# Sequence changes in a minibinder against an NfeD-like protein

The target is an NfeD-like partner-binding family protein from Enterobacteriaceae.

Target sequence: MNTGHSRFKGKEFTLSDDIVNGKGQLLIGDTFWPVETLHNENYPAGTRVIVTDMQGITLKVMTIEDKSENKE

Starting binder sequence: SRREREQREERDLFGDLVDYFRDLVRNGRLRDAMEMFRALAGQAVKAKLPETKRSYARALREMIGALRGDPEHEREAERVLEAAEAA

The predicted pose of the binder on its target:
Amino acid sequence: MNTGHSRFKGKEFTLSDDIVNGKGQLLIGDTFWPVETLHNENYPAGTRVIVTDMQGITLKVMTIEDKSENKE
Amino acid sequence: SRREREQREERDLFGDLVDYFRDLVRNGRLRDAMEMFRALAGQAVKAKLPETKRSYARALREMIGALRGDPEHEREAERVLEAAEAA
């Protein structure tokens, strides 16, 4: 018995466009979805991100890159 | 393939959105729920592929079902969906 919001956490996407001023878009199907980073970080297209939260239809994301570097 | 994976991810996302909407309604957050509904309907209008438009419509209809017992919001949501489908 898990709530639906727990399924959003950990979903992974590859950025289709740059994030600028902490804001960007994901192309999902043939429509763009708004995304935001937690601390206005900017990332180039092609960066892999994970969803940490959702506000309205805006996906809150972070990069998984930092976790990989810390786990040796 | 990568494209098949992305299409499955899209379908899974719509399921999660319906569950999130239901949670908003259960918690009495109807203004937030309707804002989400209108935003999703706006996305549906922008979709080009009929298959994508059907996916949006299916999710929006499931959300309308969650408004059962609140006839004013249910009817408003029905009007929003009808307008989006006409566009």

The structures and the effect of every replacement are inferred from computational predictions, not measured.

## Round 1: D12P/L13A

Both replacements fall in the binder's first helix, where D12 grazes target K11 and L13 nestles against target F8, I28 and W33. The variant comes out far behind the starting design in the prediction, with no reliable placement on the target. Proline probably disrupts the helix while alanine strips away hydrophobic contact, but the two effects cannot be separated here. The starting design remains the parent sequence.

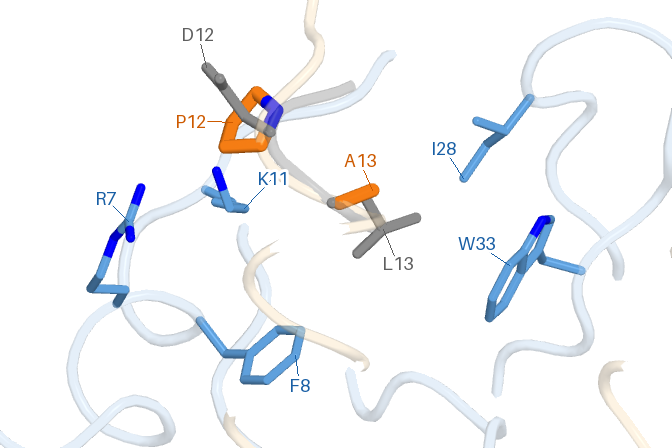
D12P/L13A laid onto the parent's pose, with old side chains in gray, new ones in orange, and target R7, F8, K11, I28 and W33 in blue. Each close-up shows one of several predicted models, with close polar atoms joined by dashes; the text counts only contacts that most of the models share.

## Round 2: E10D

Binder E10, in helix 1, rests against target I28, and aspartate shortens it by one methylene. The prediction puts this replacement behind the parent sequence, and it is dropped. No dependable pose emerges. A shorter side chain plausibly offers the isoleucine less nonpolar surface while keeping a charge it cannot complement.

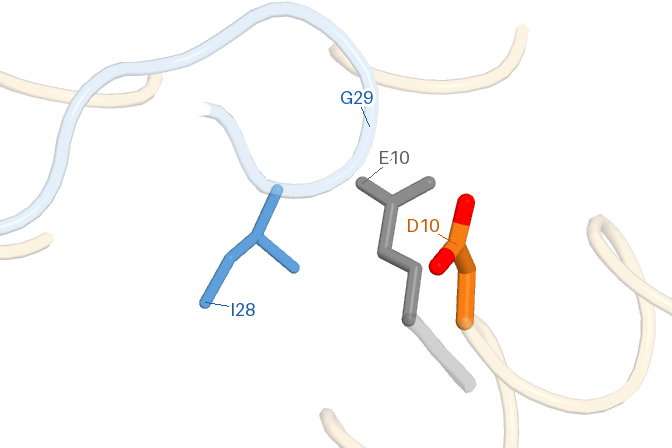
E10D beside target I28 and G29.

## Round 3: E6A

One turn earlier in helix 1, binder E6 has no consistent contact with the target. With alanine there, the design comes out about level in the prediction, so the parent sequence stands. A6 only brushes target G29, suggesting a position at the edge of the interface.

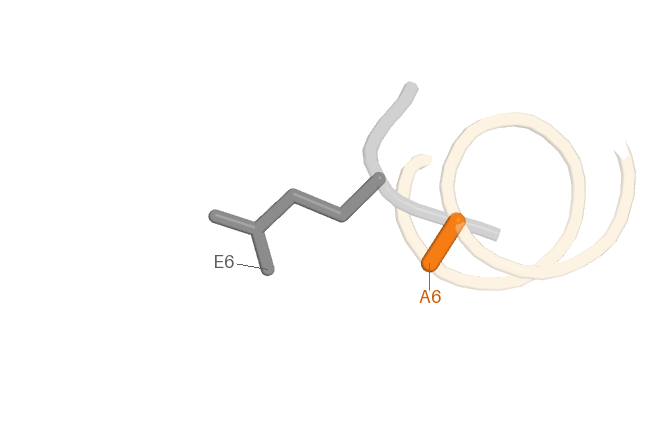
E6A, with no target residue near enough to be drawn.

## Round 4: A47R

A47 sits in the binder loop between helices 2 and 3, in marginal contact with target D30 and T31. Arginine comes out behind in the prediction and is not kept. One might expect a salt bridge to D30, but the complex is too uncertain to show one. The long side chain may be hard to accommodate where this loop meets the target.

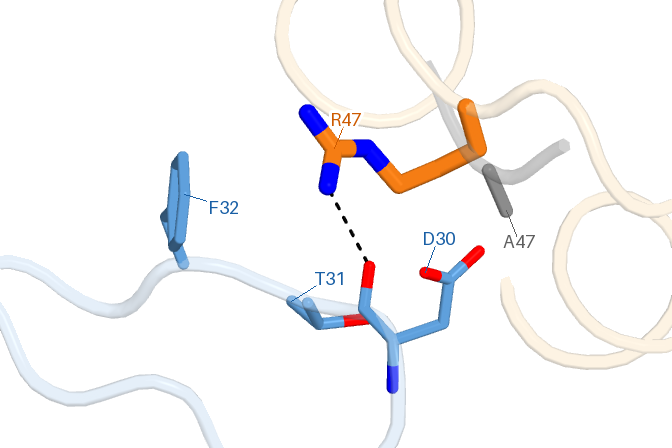
A47R near target D30, T31 and F32.

## Round 5: L17G

Glycine removes the side chain of binder L17, which lies in helix 1 against target F8, W33 and M54. In the prediction the variant roughly ties with the parent sequence, which keeps its leucine.

G17 scarcely reaches M54, binder L13 leaves target I28, and binder D16 loses its packing against target R7 and F8. Meanwhile binder E9 meets target F8 and forms a salt bridge with K11, and binder E10 hydrogen-bonds to the target backbone at D30. These gains may offset the lost packing.

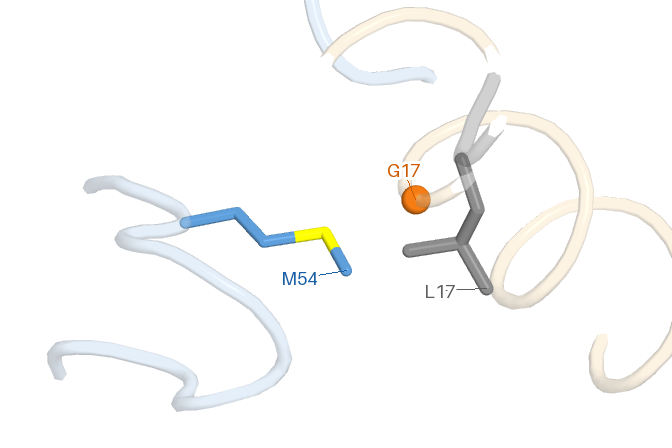
L17G and target M54, with the old binder laid onto the new pose.

## Round 6: Y20W

Binder Y20, further along helix 1, leans on target F8 and hydrogen-bonds to the backbone of target M54. Tryptophan makes no real difference in the prediction and is not carried forward. W20 gives up the hydrogen bond and spreads across target R7, F8 and D53, apparently an even exchange.

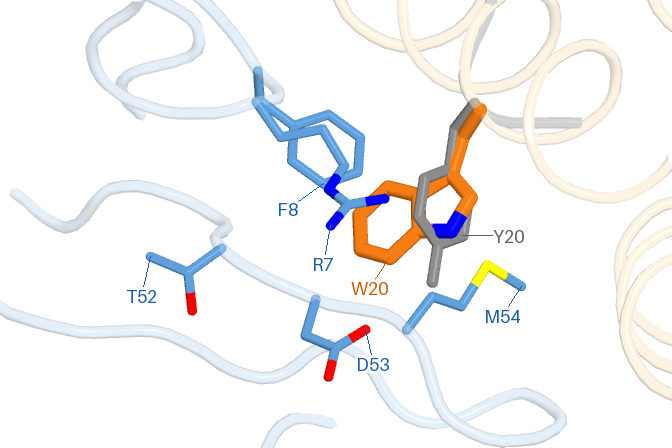
Y20W among target R7, F8, T52, D53 and M54, with the old binder superposed on the new pose.

## Round 7: Q43S

From helix 2, binder Q43 makes a hydrogen bond to the backbone of target F32 and touches target I57. Serine comes out far behind in the prediction, leaving no credible bound arrangement, and glutamine stays. Although serine is also polar, it is probably too short to reach the F32 strand or cover I57.

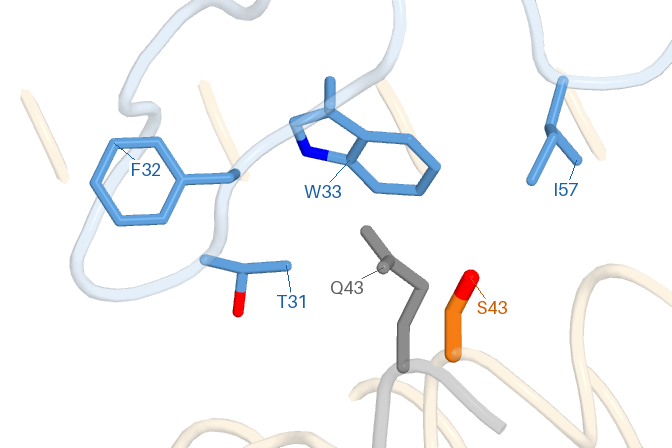
Q43S facing target T31, F32, W33 and I57.

## Round 8: L17P

Proline now takes the place of binder L17 and its contacts with target F8, W33 and M54. The prediction leaves this variant far behind, unable to settle on a pose, and the parent sequence is unchanged. Since glycine is tolerated here, losing the leucine is unlikely to be the whole explanation. Proline lacks the amide hydrogen needed for helical hydrogen bonding and probably distorts helix 1.

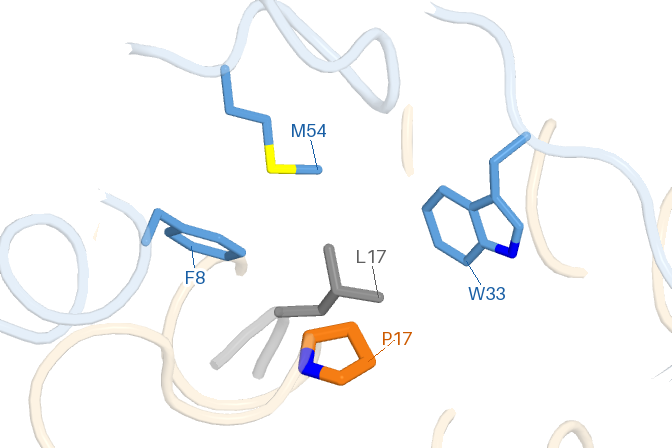
L17P laid onto the parent's pose, next to target F8, W33 and M54.

## Round 9: L40Y/L49Y

Two binder leucines become tyrosines. L40, in helix 2, contacts target W33, while L49, in the loop, lies against target D30 and hydrogen-bonds to it through its own backbone. Together the replacements come out behind in the prediction, and neither is retained. There is no trustworthy pose to inspect. A larger ring could crowd W33, or a hydroxyl could be buried without a partner, but either position might be responsible.

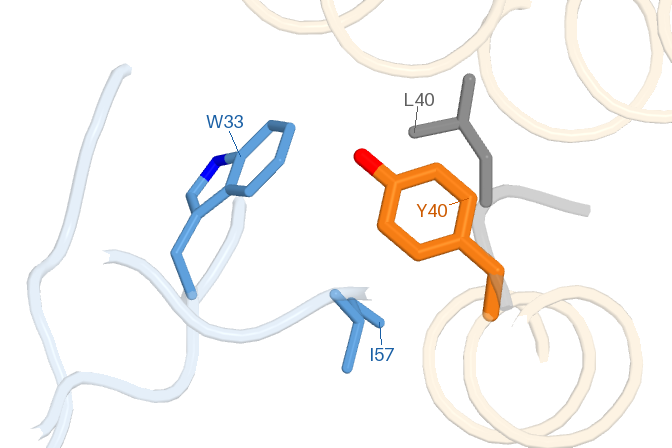
L40Y, one of the two replacements, with target W33 and I57.

## Round 10: A39I

The methyl group of binder A39, in helix 2, meets target I57. Isoleucine finishes about even with the parent sequence in the prediction, so alanine remains. I39 still contacts I57, but binder Q43 no longer does, so the extra bulk may simply take over a neighbor's packing. In helix 1, binder D12 gains contact with target K11 as binder D16 loses its packing against target R7.

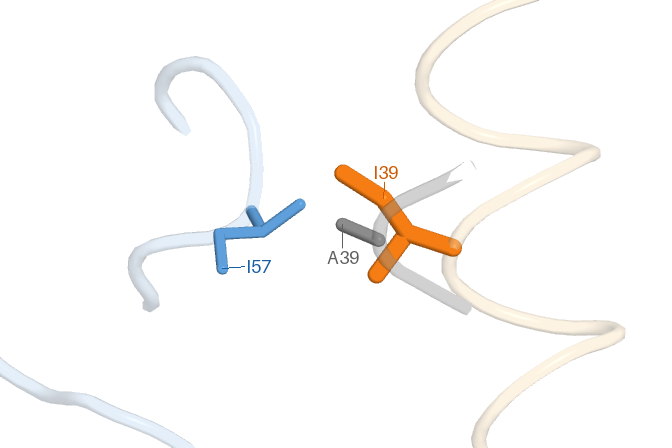
A39I alongside target I57.

## Round 11: E9D/L13Y

In helix 1, binder E9 skims target E12 and F13, and binder L13 sits against target F8, I28 and W33. The double replacement comes out roughly level in the prediction and is not adopted.

The pose shifts, however. D9 contacts target K11 and F13, forming a salt bridge with the lysine. Y13 lies among target F8, W33, M54 and L59 and hydrogen-bonds to the backbone of I57. Binder D16 trades its K11 salt bridge for hydrogen bonds to the target backbone at R7 and F8, while binder Q43 loses its bond to F32. Gains and losses seem to cancel.

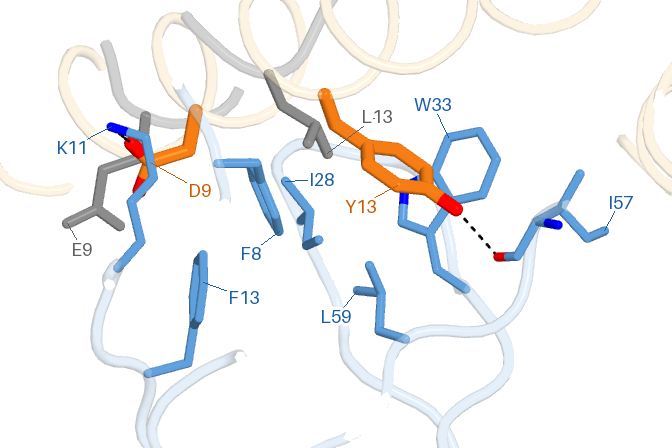
E9D/L13Y with target F8, K11, F13, I28, W33, I57 and L59.

## Round 12: T52S

Binder T52, in helix 3, abuts target D30. Serine keeps its hydroxyl and removes its methyl group. This variant comes out ahead in the prediction and becomes the parent sequence.

S52 hydrogen-bonds to the backbone of D30, perhaps because an unbranched side chain can turn its hydroxyl toward the target more easily. Helix 1 also adjusts: binder E9 and F14 gain contacts with target K11 and W33, respectively, while binder D16 loses its K11 salt bridge and L17 leaves target F8.

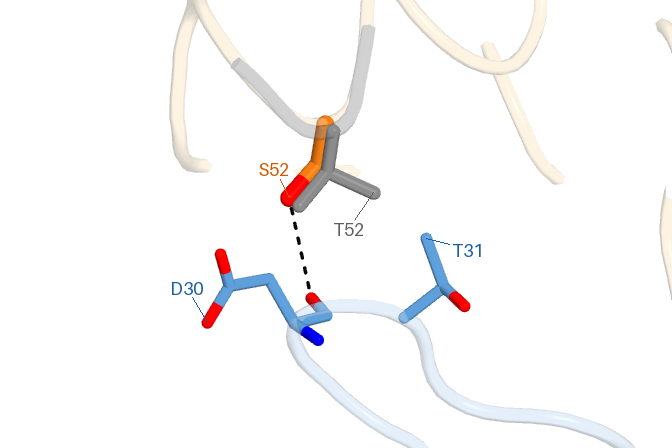
T52S by target D30 and T31, with the old binder laid onto the new pose.

## Round 13: A39W

On the new parent sequence, tryptophan replaces binder A39, the small neighbor of target I57. It falls behind in the prediction and is discarded. W39 reaches target T31, W33, P34 and I57, but binder F14 and L40 both lose W33, and binder E9 loses target K11. Despite some gains elsewhere, the indole seems to displace more useful packing than it supplies. Isoleucine's bulk is tolerated at this position, whereas tryptophan's appears excessive.

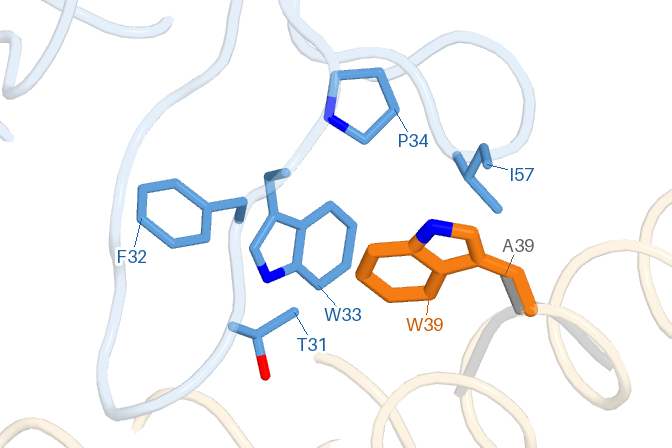
A39W amid target T31, F32, W33, P34 and I57, with the old binder superposed on the new pose.

## Round 14: Q43M

Methionine offers similar reach to binder Q43, which bonds to the target backbone at F32 and contacts I57. The prediction places it behind the parent sequence, so glutamine is kept. M43 settles against target W33, P34 and I57 without the hydrogen bond, and binder E9 loses contact with target K11. Taken with Q43S, this suggests that the position needs both length and a polar tip.

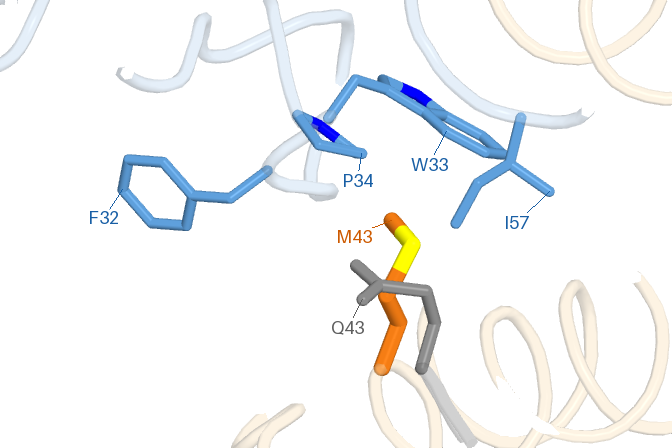
Q43M near target F32, W33, P34 and I57.

## Round 15: L17W

In the current parent sequence, binder L17 touches target W33 and M54. With tryptophan in its place, the design comes out behind in the prediction and is set aside.

W17 keeps both contacts and adds target I57. The salt bridge to target R7 passes from binder D19 to D12, binder E9 loses target K11, and binder L40 again loses W33. As with A39W, a large ring may be disturbing the fit around W33. Position 17 apparently tolerates losing its side chain better than gaining this much bulk.

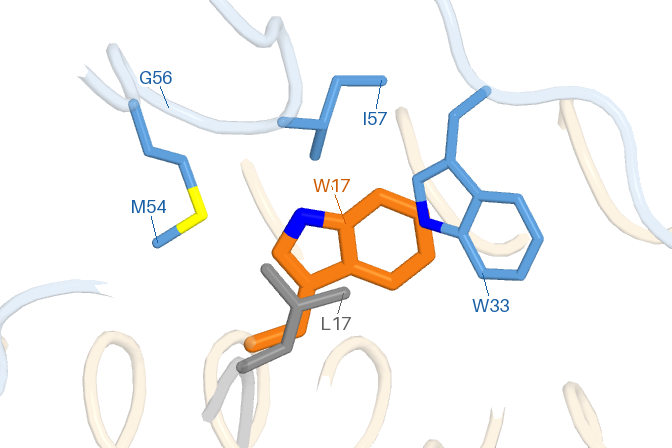
L17W with target W33, M54, G56 and I57.

## Round 16: E10L

Binder E10 now hydrogen-bonds to target T31, a bond that a leucine side chain cannot make. The replacement comes out ahead in the prediction and joins T52S in the parent sequence.

L10 rests against target I28, binder D16 gains a hydrogen bond to the target backbone at K9, and binder Q43 gains contact with W33. A nonpolar side chain probably suits I28 better than a carboxylate does, which also fits the setback with aspartate.

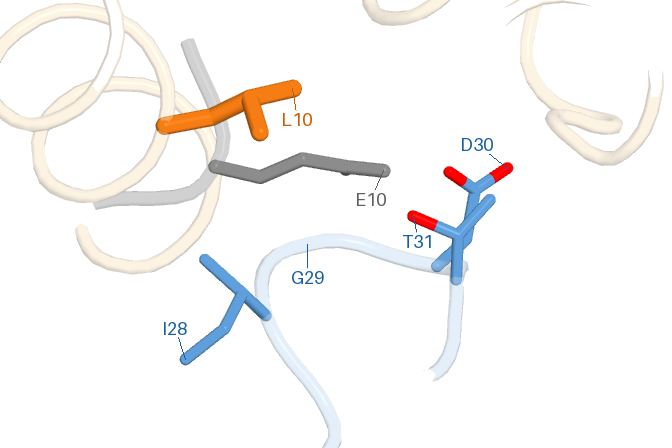
E10L beside target I28, G29, D30 and T31.

## Round 17: K46N

At the end of helix 2, binder K46 makes only glancing contact with target T31. Asparagine lands neither ahead nor behind in the prediction, and the parent sequence keeps lysine. N46 is just as marginal, which probably explains the indifference. Elsewhere, binder L40 gains target I57 and binder Y56 loses a hydrogen bond to target W33.

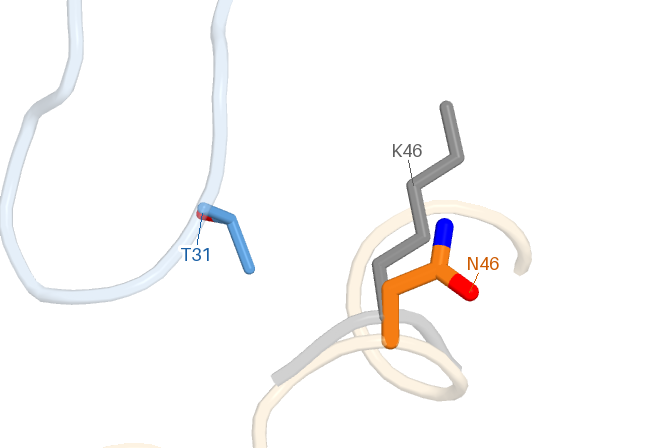
K46N next to target T31.

## Round 18: Y20N

The ring of binder Y20 lies against target Q55 and G56 in this parent sequence. The smaller asparagine moves the design ahead in the prediction and is carried forward. N20 hardly touches the target, just grazing M54, so the contacts do not explain the gain. Together with the neutral Y20W result, it suggests that an aromatic ring is unnecessary here.

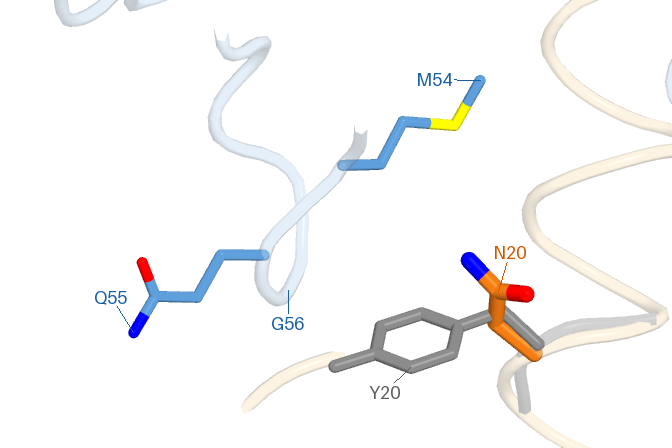
Y20N near target M54, Q55 and G56.

## Round 19: F14L/L49F

Binder F14, in helix 1, contacts target W33, and binder L49 holds target D30 through packing and a backbone hydrogen bond. The pair of replacements comes out ahead in the prediction, and both are kept.

L14 and F49 preserve those contacts, while binder L13 now also reaches target L59. The new side chains may let helix 1 seat more snugly, though neither can be credited alone.

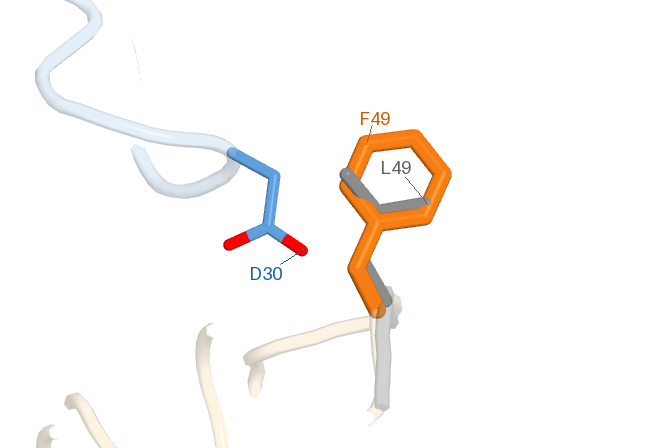
L49F, one of the two replacements, with target D30.

## What the predictions favor

The best design overall carries E10L/F14L/Y20N/L49F/T52S. It comes out far ahead of the starting design in the prediction, with a confidently modelled interface.

Final sequence: SRREREQRELRDLLGDLVDNFRDLVRNGRLRDAMEMFRALAGQAVKAKFPESKRSYARALREMIGALRGDPEHEREAERVLEAAEAA

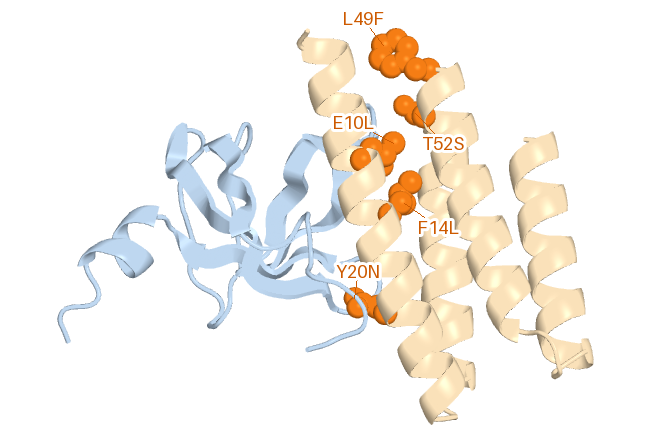
The whole final complex, with the target in pale blue, the binder in pale orange and the side chains of E10L/F14L/Y20N/L49F/T52S as orange spheres.

The predictions favor a binder that covers the hydrophobic patch around target W33 with medium-sized nonpolar side chains. Binder L13 is central, touching target F8, I28, W33, M54 and L59, while binder L14, L17 and L40 gather around W33. Alanine suffices at binder position 39, opposite target I57. Leucine is preferred to an acid at position 10, although its I28 contact is not evident in the final model, and asparagine is preferred to tyrosine at position 20.

Polar contacts border this patch. Binder D12 forms a salt bridge with target K11, and binder D16 hydrogen-bonds to target S6 and the F8 backbone. Position 43 does best with glutamine, whose amide reaches the target backbone at F32. Target D30 is held by the backbone of binder K48 and F49 and by a small hydroxyl side chain at position 52, while binder Y56 hydrogen-bonds to target T31 and W33.

On the binder, the predictions argue against proline in the contacting stretch of helix 1, tryptophan at 17 or 39, aspartate at 10, arginine at 47, paired tyrosines at 40 and 49, and loss of the amide at 43. A larger side chain's extra contacts do not appear to pay when they cost existing packing around target W33.